Designing a minibinder against a YceI-like protein

The target was a lipid/polyisoprenoid-binding YceI-like domain-containing protein from Rhodobacterales.

Target sequence: MIHRIALAFCLITTQATAAPEAYRLDTARSTVGFTYDFPIGDNRGTMPITAADMRIDLGNLSASRIDVTLNATGVRAGFPFAAEAMKGSELLDAARHPAITFRSTAITGTLQESRITGLLTVRGVTHPVTLTAGLYRQAETDPKDLSHLTILLTGTLNRHSFGASGYATLVGPEIGLRIVAQVER

Starting binder sequence: MSLRERYLFRLVDAETAEEREEVKREFLRETGGRDPSMYSLLDYLSEKPPEERQEFKEWVESLQ

Predicted structure:
Amino acid sequence: MIHRIALAFCLITTQATAAPEAYRLDTARSTVGFTYDFPIGDNRGTMPITAADMRIDLGNLSASRIDVTLNATGVRAGFPFAAEAMKGSELLDAARHPAITFRSTAITGTLQESRITGLLTVRGVTHPVTLTAGLYRQAETDPKDLSHLTILLTGTLNRHSFGASGYATLVGPEIGLRIVAQVER
Amino acid sequence: MSLRERYLFRLVDAETAEEREEVKREFLRETGGRDPSMYSLLDYLSEKPPEERQEFKEWVESLQ
């Protein structure tokens, strides 16, 4: 998986502008993936993206701002009944809280390894989370062409912090986050 | 096939509630109680309709 992504992307080595620019998220080519601790199977799922407002200053990441909305009702997971259980009142409670939102509050670090802190709201409960991100340009293009970027994000969260505490003996507390964002300007 | 997968398949293939309970007891004996998350899955599935258990088994087989 990781090696195929690396074949399509390159590091950003050129001087970028000093102003935030709007990048549009390609939802069809982007994936919000997660992992969970479950005793059998591949333990992966995905969450569809409803909307994103991404303003990225590649010359000064701290001036960037990211707002994302996910659709909890569209969650998918590998094992049977997982998606219905995840949408239920003991987990995501998607009938009452169909939107999962993230709003960045601080972005630091380098283009290859940045930290994005923001407020995540799940199940109507808001907590800060920090993601590690790398930003990459499209391979085999002009090094100054920053019109298409791939952003690879990882992190973890504790589902109990958001009240998503059901099935505690079957599913562990830690949720792994694995996000591939394809953005263009 | 892992120990967990063997017990999963035995649980799904059991035809009666008594057989499913015996599968769970054998799992506890063999693991010494040291795999509580898998025991919880066996217990969860034992309470589901047989078609749901079969669907779960088929999903696990598809990962091979």

All structures and binding effects described here were computed, not measured in a laboratory.

In the first trial, predicted affinity after Glu55Lys, in the binder's fourth helix, turned out about the same. Glutamate had rested against the target's Pro80 and Phe81, while lysine kept only Phe81, and binder Ser40 gained a hydrogen bond to the backbone of target Thr169. Charge seemed to matter little beside these nonpolar loop residues, and the starting design remained the baseline.

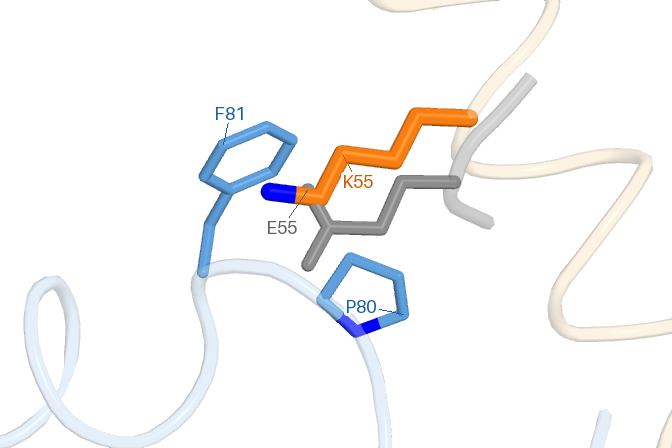
Glu55Lys beside target Pro80 and Phe81, with the old side chain in gray, the new one in orange and target residues in blue. In every panel, a dashed line is a polar contact in that particular model; the text counts only contacts that most of the models share.

The model suggested that Arg4Asn with Phe56Trp left affinity higher than before. In the first helix, asparagine preserved arginine's hydrogen bond to the backbone of target Pro39, but leaned on Ile40 instead of the proline. In the fourth, tryptophan kept the target's Phe38 and Phe79 and exchanged Ile40 for Pro80. A broader ring plausibly suited this aromatic patch, although neither change was isolated. Both entered the baseline.

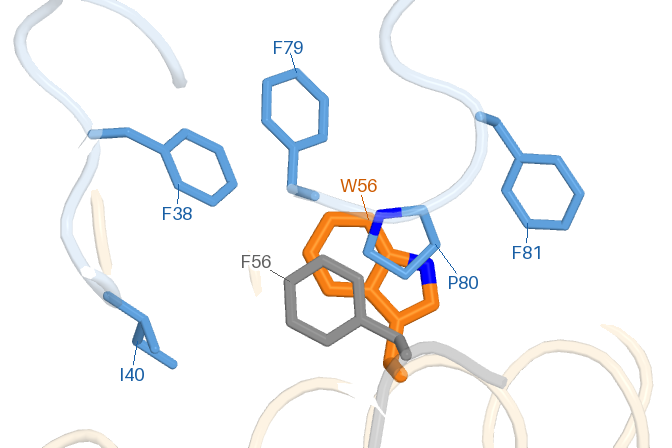
Phe56Trp among target Phe38, Ile40, Phe79, Pro80 and Phe81.

The variant combining Ser37Ala and Trp56Phe behaved as a much poorer binder in the prediction. Alanine, in the third helix, touched target Pro39 just as serine had, while phenylalanine retreated from target Pro80 to Ile40. That fitted a preference for tryptophan, but the alanine could have shared the blame. Neither was kept.

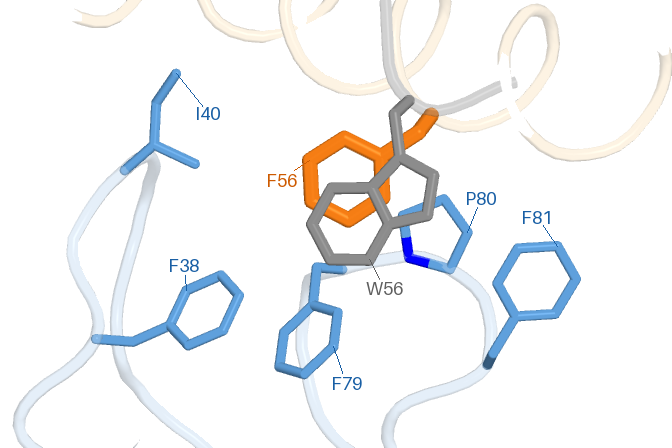
Trp56Phe with target Phe38, Ile40, Phe79, Pro80 and Phe81.

With Tyr44Leu swapped in, the binder ended up stronger in the model. This third-helix tyrosine had made no lasting contact, and leucine only grazed target Leu170. However, binder Ser37 gained a hydrogen bond to the Leu170 backbone, and binder Val60 reached target Ile40. The benefit may have been indirect, with a smaller side chain letting the helix settle. Leu44 joined the baseline.

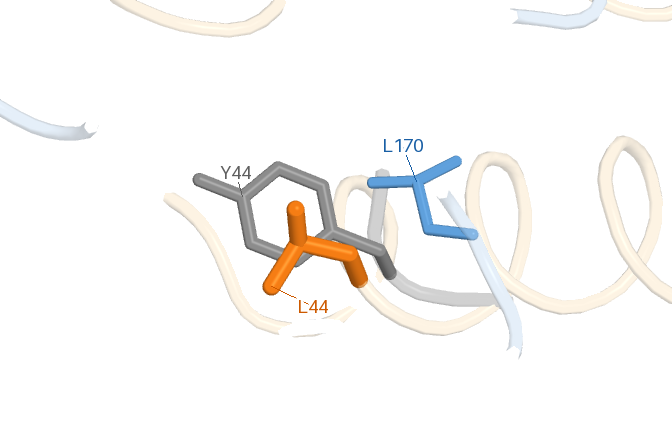
Tyr44Leu near target Leu170.

Ser37Ala on its own compromised predicted affinity. Alanine still lay against the target's Pro39 and Leu170, but lacked the hydroxyl for the new hydrogen bond, and binder Ser40 slipped off Leu170. That bond was probably useful in this particular design, and serine stayed.

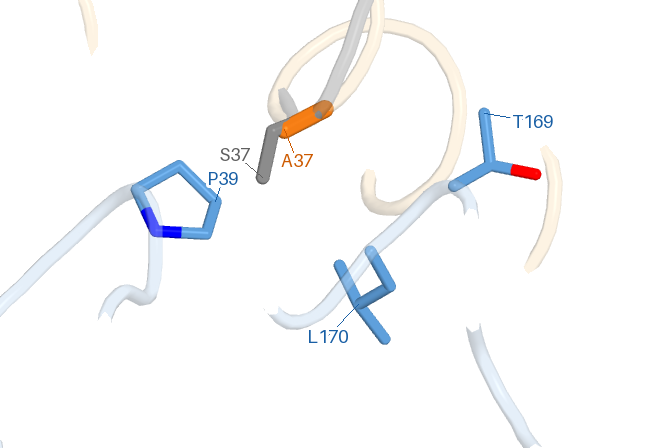
Ser37Ala with target Pro39, Thr169 and Leu170.

Computed affinity following Leu63Ser turned out far lower. Leucine, at the end of the fourth helix, had only brushed the target's Ile40 and Gly41, and serine made no persistent contact. Binder Ser37 also lost its hydrogen bond, though binder Ser40 gained one to target Thr169. So faint a contact hardly explained the drop; perhaps leucine, a better helix former, supported the binder's fold. It was retained.

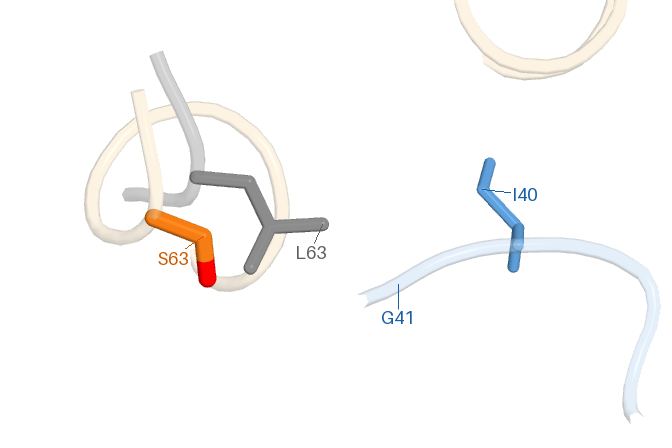
Leu63Ser near target Ile40 and Gly41.

The model indicated that Asn4Arg, Met38Gln and Ser40Ala together lowered affinity. Arginine kept the backbone hydrogen bond and covered both Pro39 and Ile40 of the target, and alanine preserved serine's packing against target Thr169 and Leu170. Glutamine, in the third helix, held Pro39 but lost methionine's contact with Ile40. A polar amide on this greasy surface was a reasonable suspect, though not an isolated one. The baseline stood.

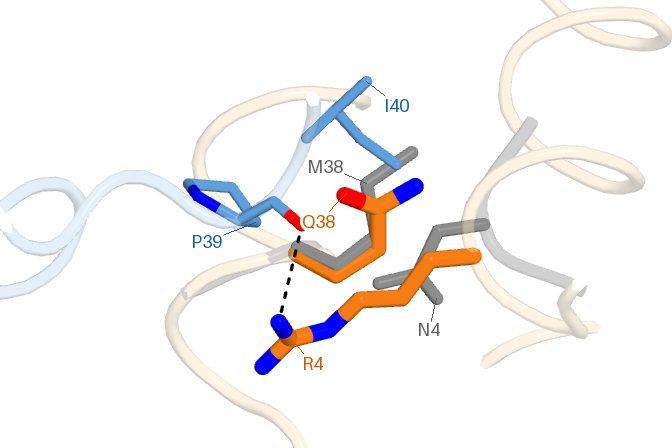
Asn4Arg and Met38Gln beside target Pro39 and Ile40.

The Ser37Ala and Met38Gln variant was predicted to be a much weaker binder. Alanine again gave up the hydrogen bond to target Leu170, and this time glutamine held target Ile40 but lost Pro39. The penalty exceeded that of Ser37Ala alone, suggesting that methionine's flexible, nonpolar chain was valuable for spanning both residues. Both changes were dropped.

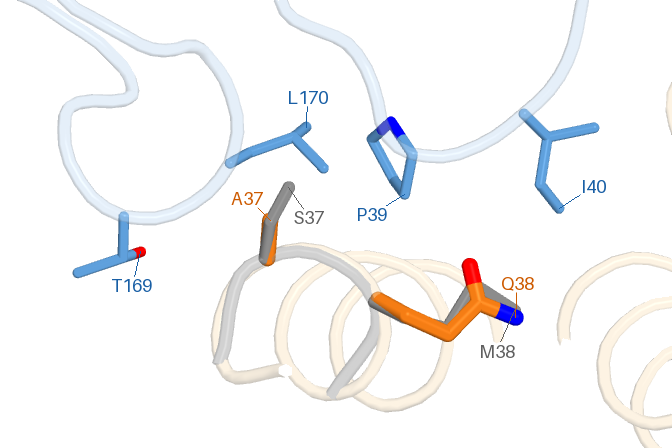
Ser37Ala and Met38Gln with target Pro39, Ile40, Thr169 and Leu170.

With Met38Ile and Trp59Tyr in place, the modelled binder ended up far weaker. It could not be placed reliably on the target, so its contacts were unknown. Methionine had bridged target Pro39 and Ile40, while Trp59, in the fourth helix, had covered the target's Ile40, Gly41, Gly78, Phe79 and Pro80 and hydrogen-bonded to the Gly78 backbone. Tyrosine might not reproduce that fit, and branched isoleucine might not match methionine's reach. Neither was carried forward.

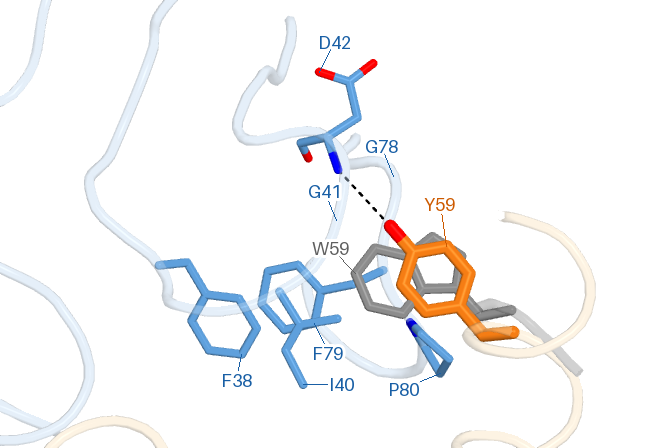
Trp59Tyr with target Phe38, Ile40, Gly41, Asp42, Gly78, Phe79 and Pro80.

Leu8Phe together with Leu41Asp severely reduced predicted affinity. Again no trustworthy complex emerged. Leu8, in the first helix, had sat against target Ile40, and Leu41, in the third, against target Phe38, Pro39 and Leu170. Burying a carboxylate there would be expected to be costly, though the bulkier phenylalanine may also have interfered. Both leucines stayed.

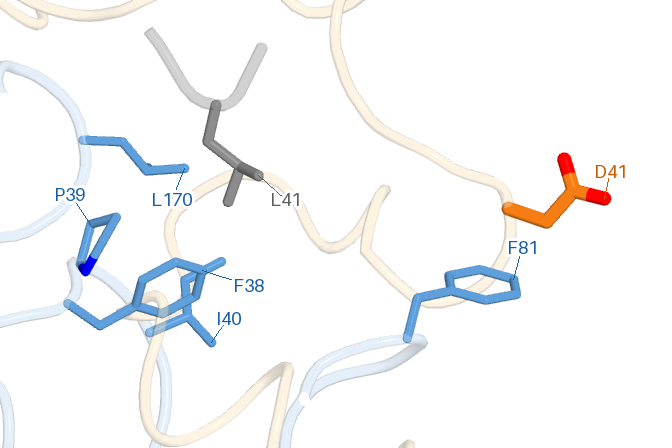
Leu41Asp, with the variant laid onto the earlier design's pose, among target Phe38, Pro39, Ile40, Phe81 and Leu170.

After Asn4Arg, Phe9Val and Ser37Ala, predicted affinity came out higher. Arginine kept the hydrogen bond to the target's Pro39 backbone and packed against both Pro39 and Ile40. Position 9, in the first helix, had no regular target contact with either side chain, and alanine touched only target Leu170, without serine's hydrogen bond. Elsewhere, binder Glu5 reached target Ile40 and Trp56 reached target Phe81. Serine's bond was evidently dispensable in this combination, but no single change could take the credit. All three entered the baseline.

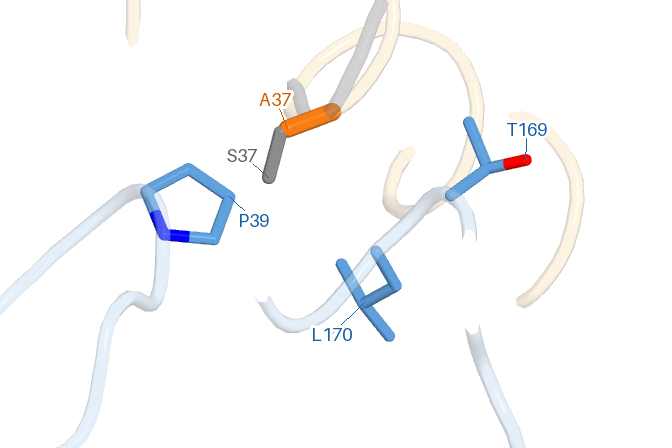
Ser37Ala beside target Pro39, Thr169 and Leu170.

The model suggested that Glu52Arg left affinity far lower than before. Like glutamate, arginine lay against target Phe81 from the fourth helix, and it added a salt bridge to target Glu84. However, binder Arg4 and Val60 lost target Ile40, and Trp59 lost its packing against target Gly78. The ion pair apparently failed to repay the looser packing, and glutamate stayed.

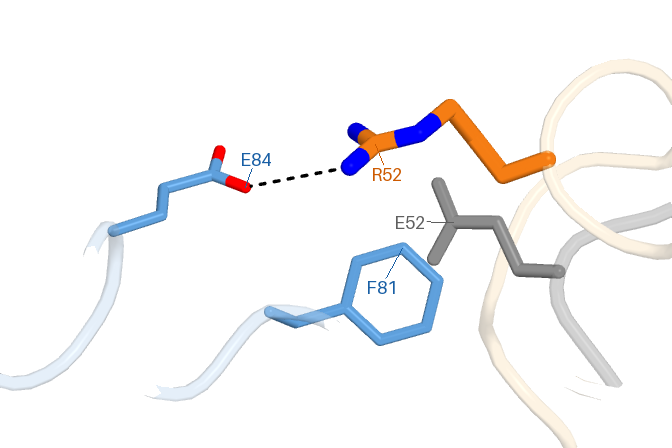
Glu52Arg with target Phe81 and Glu84.

The Leu41Thr variant behaved as a weaker binder in the calculation. Leucine had linked the target's Phe38 and Leu170, whereas the shorter, more polar threonine reached only Phe38. Binder Glu5 and Val60 also left target Ile40, and Trp56 left Phe81. In keeping with the aspartate variant, the site seemed to need a sizeable hydrophobic residue, and leucine was kept.

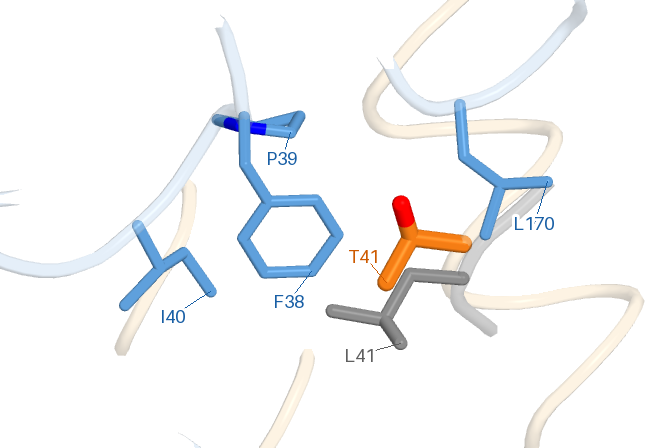
Leu41Thr among target Phe38, Pro39, Ile40 and Leu170.

Swapping in Pro36Arg and Met38Leu made the binder much weaker by prediction. Both proline and arginine, in the third helix, merely skimmed target Thr169, and leucine kept methionine's contacts with target Pro39 and Ile40. Binder Glu5 and Val60 lost Ile40, but the contacts did little to explain so large a decline. Proline's rigidity or methionine's shape may have mattered. The baseline was unchanged.

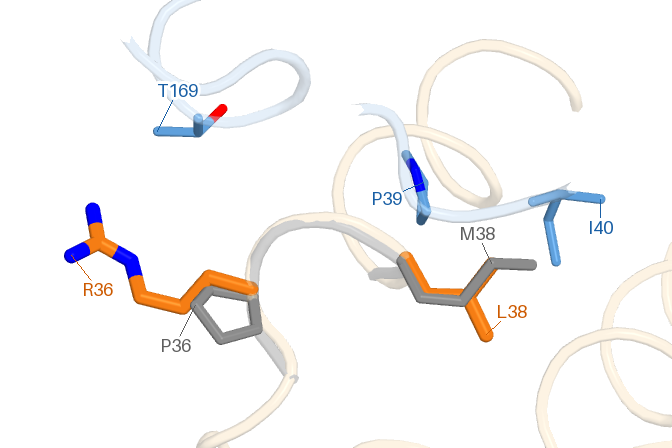
Met38Leu and Pro36Arg with target Pro39, Ile40 and Thr169.

The Glu55Phe and Trp59Leu pair sharply compromised computed affinity. Phenylalanine lost glutamate's contact with target Phe81. Leucine retained only target Phe79 from tryptophan's broad footprint and could not donate the hydrogen bond to Gly78. Since position 55 had tolerated lysine, losing the indole was the likelier cause, although the two were not separated. Neither change was adopted.

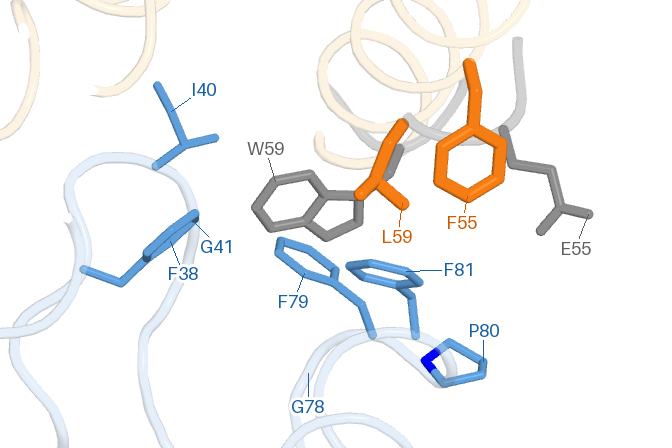
Trp59Leu and Glu55Phe with target Phe38, Ile40, Gly41, Gly78, Phe79, Pro80 and Phe81.

Modelled affinity following Ala37His and Glu52Val turned out lower. Where alanine had touched only target Leu170, histidine also reached the target's Asp37, Phe38 and Pro39 and hydrogen-bonded to the Leu170 backbone. Valine kept glutamate's contact with target Phe81, but binder Trp56 lost that ring. Valine's poor helix propensity or the cost of burying histidine might have offset the extra contacts. Both were discarded.

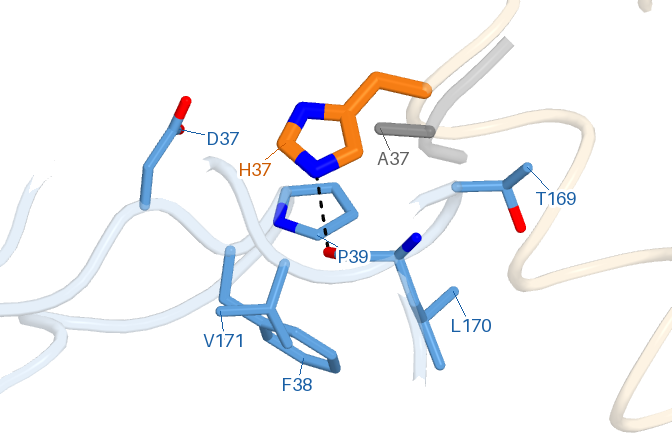
Ala37His among target Asp37, Phe38, Pro39, Thr169, Leu170 and Val171.

The model indicated that Leu63Ser, made on the current baseline, lowered affinity. The light touch on target Ile40 and Gly41 vanished again. Binder Val60 lost Ile40 as Leu41 gained it, and Ala37 moved from target Leu170 to Pro39. The penalty was smaller than before, but again suggested a supporting role for leucine, which stayed.

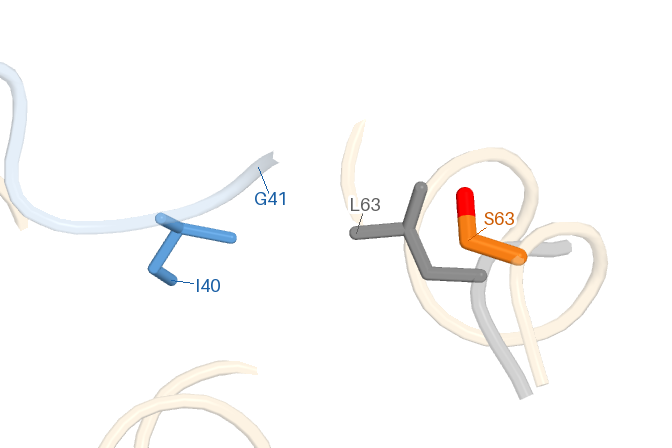
Leu63Ser beside target Ile40 and Gly41.

The best design overall came from the eleventh trial and differed from the start by Phe9Val, Ser37Ala, Tyr44Leu and Phe56Trp. It was predicted to bind far better, with a confidently modelled interface.

Final binder sequence: MSLRERYLVRLVDAETAEEREEVKREFLRETGGRDPAMYSLLDLLSEKPPEERQEWKEWVESLQ

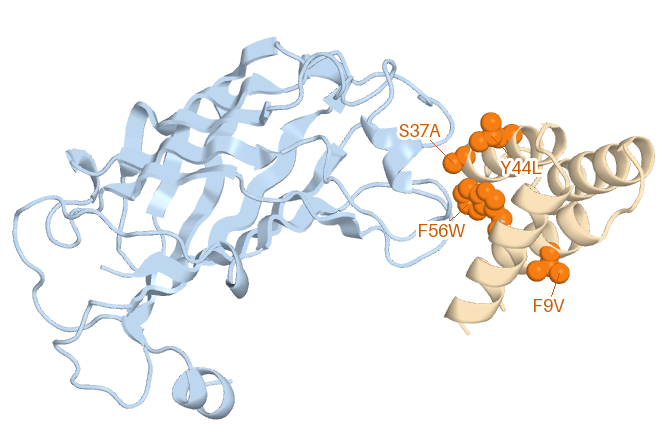
The final complex, with the target in pale blue, the binder in pale orange and side chains that differ from the start as orange spheres.

Taken together, the predictions favored close, largely nonpolar packing over the target loops bearing Phe38 to Gly41, Gly78 to Phe81, and Thr169 and Leu170. They favored tryptophan at binder positions 56 and 59 against the aromatic patch, with Trp59 also bonding to the target's Gly78 backbone, and a leucine at 41 between target Phe38 and Leu170. Binder Met38, Leu8, Val60 and Glu5 gathered around target Ile40, while arginine or asparagine at position 4 supplied a hydrogen bond to the target's Pro39 backbone. Small residues at binder positions 37 and 40 sat against target Leu170, with serine or alanine preferred at 37 depending on context, and leucine was favored at 44 and 63 despite little direct contact.

The predictions argued against short polar residues at 41 and 63 and against arginine at 52, even with its salt bridge. Every variant that replaced Met38 or either tryptophan also fared worse, though always alongside other changes. New polar contacts did not reliably help when the surrounding packing loosened.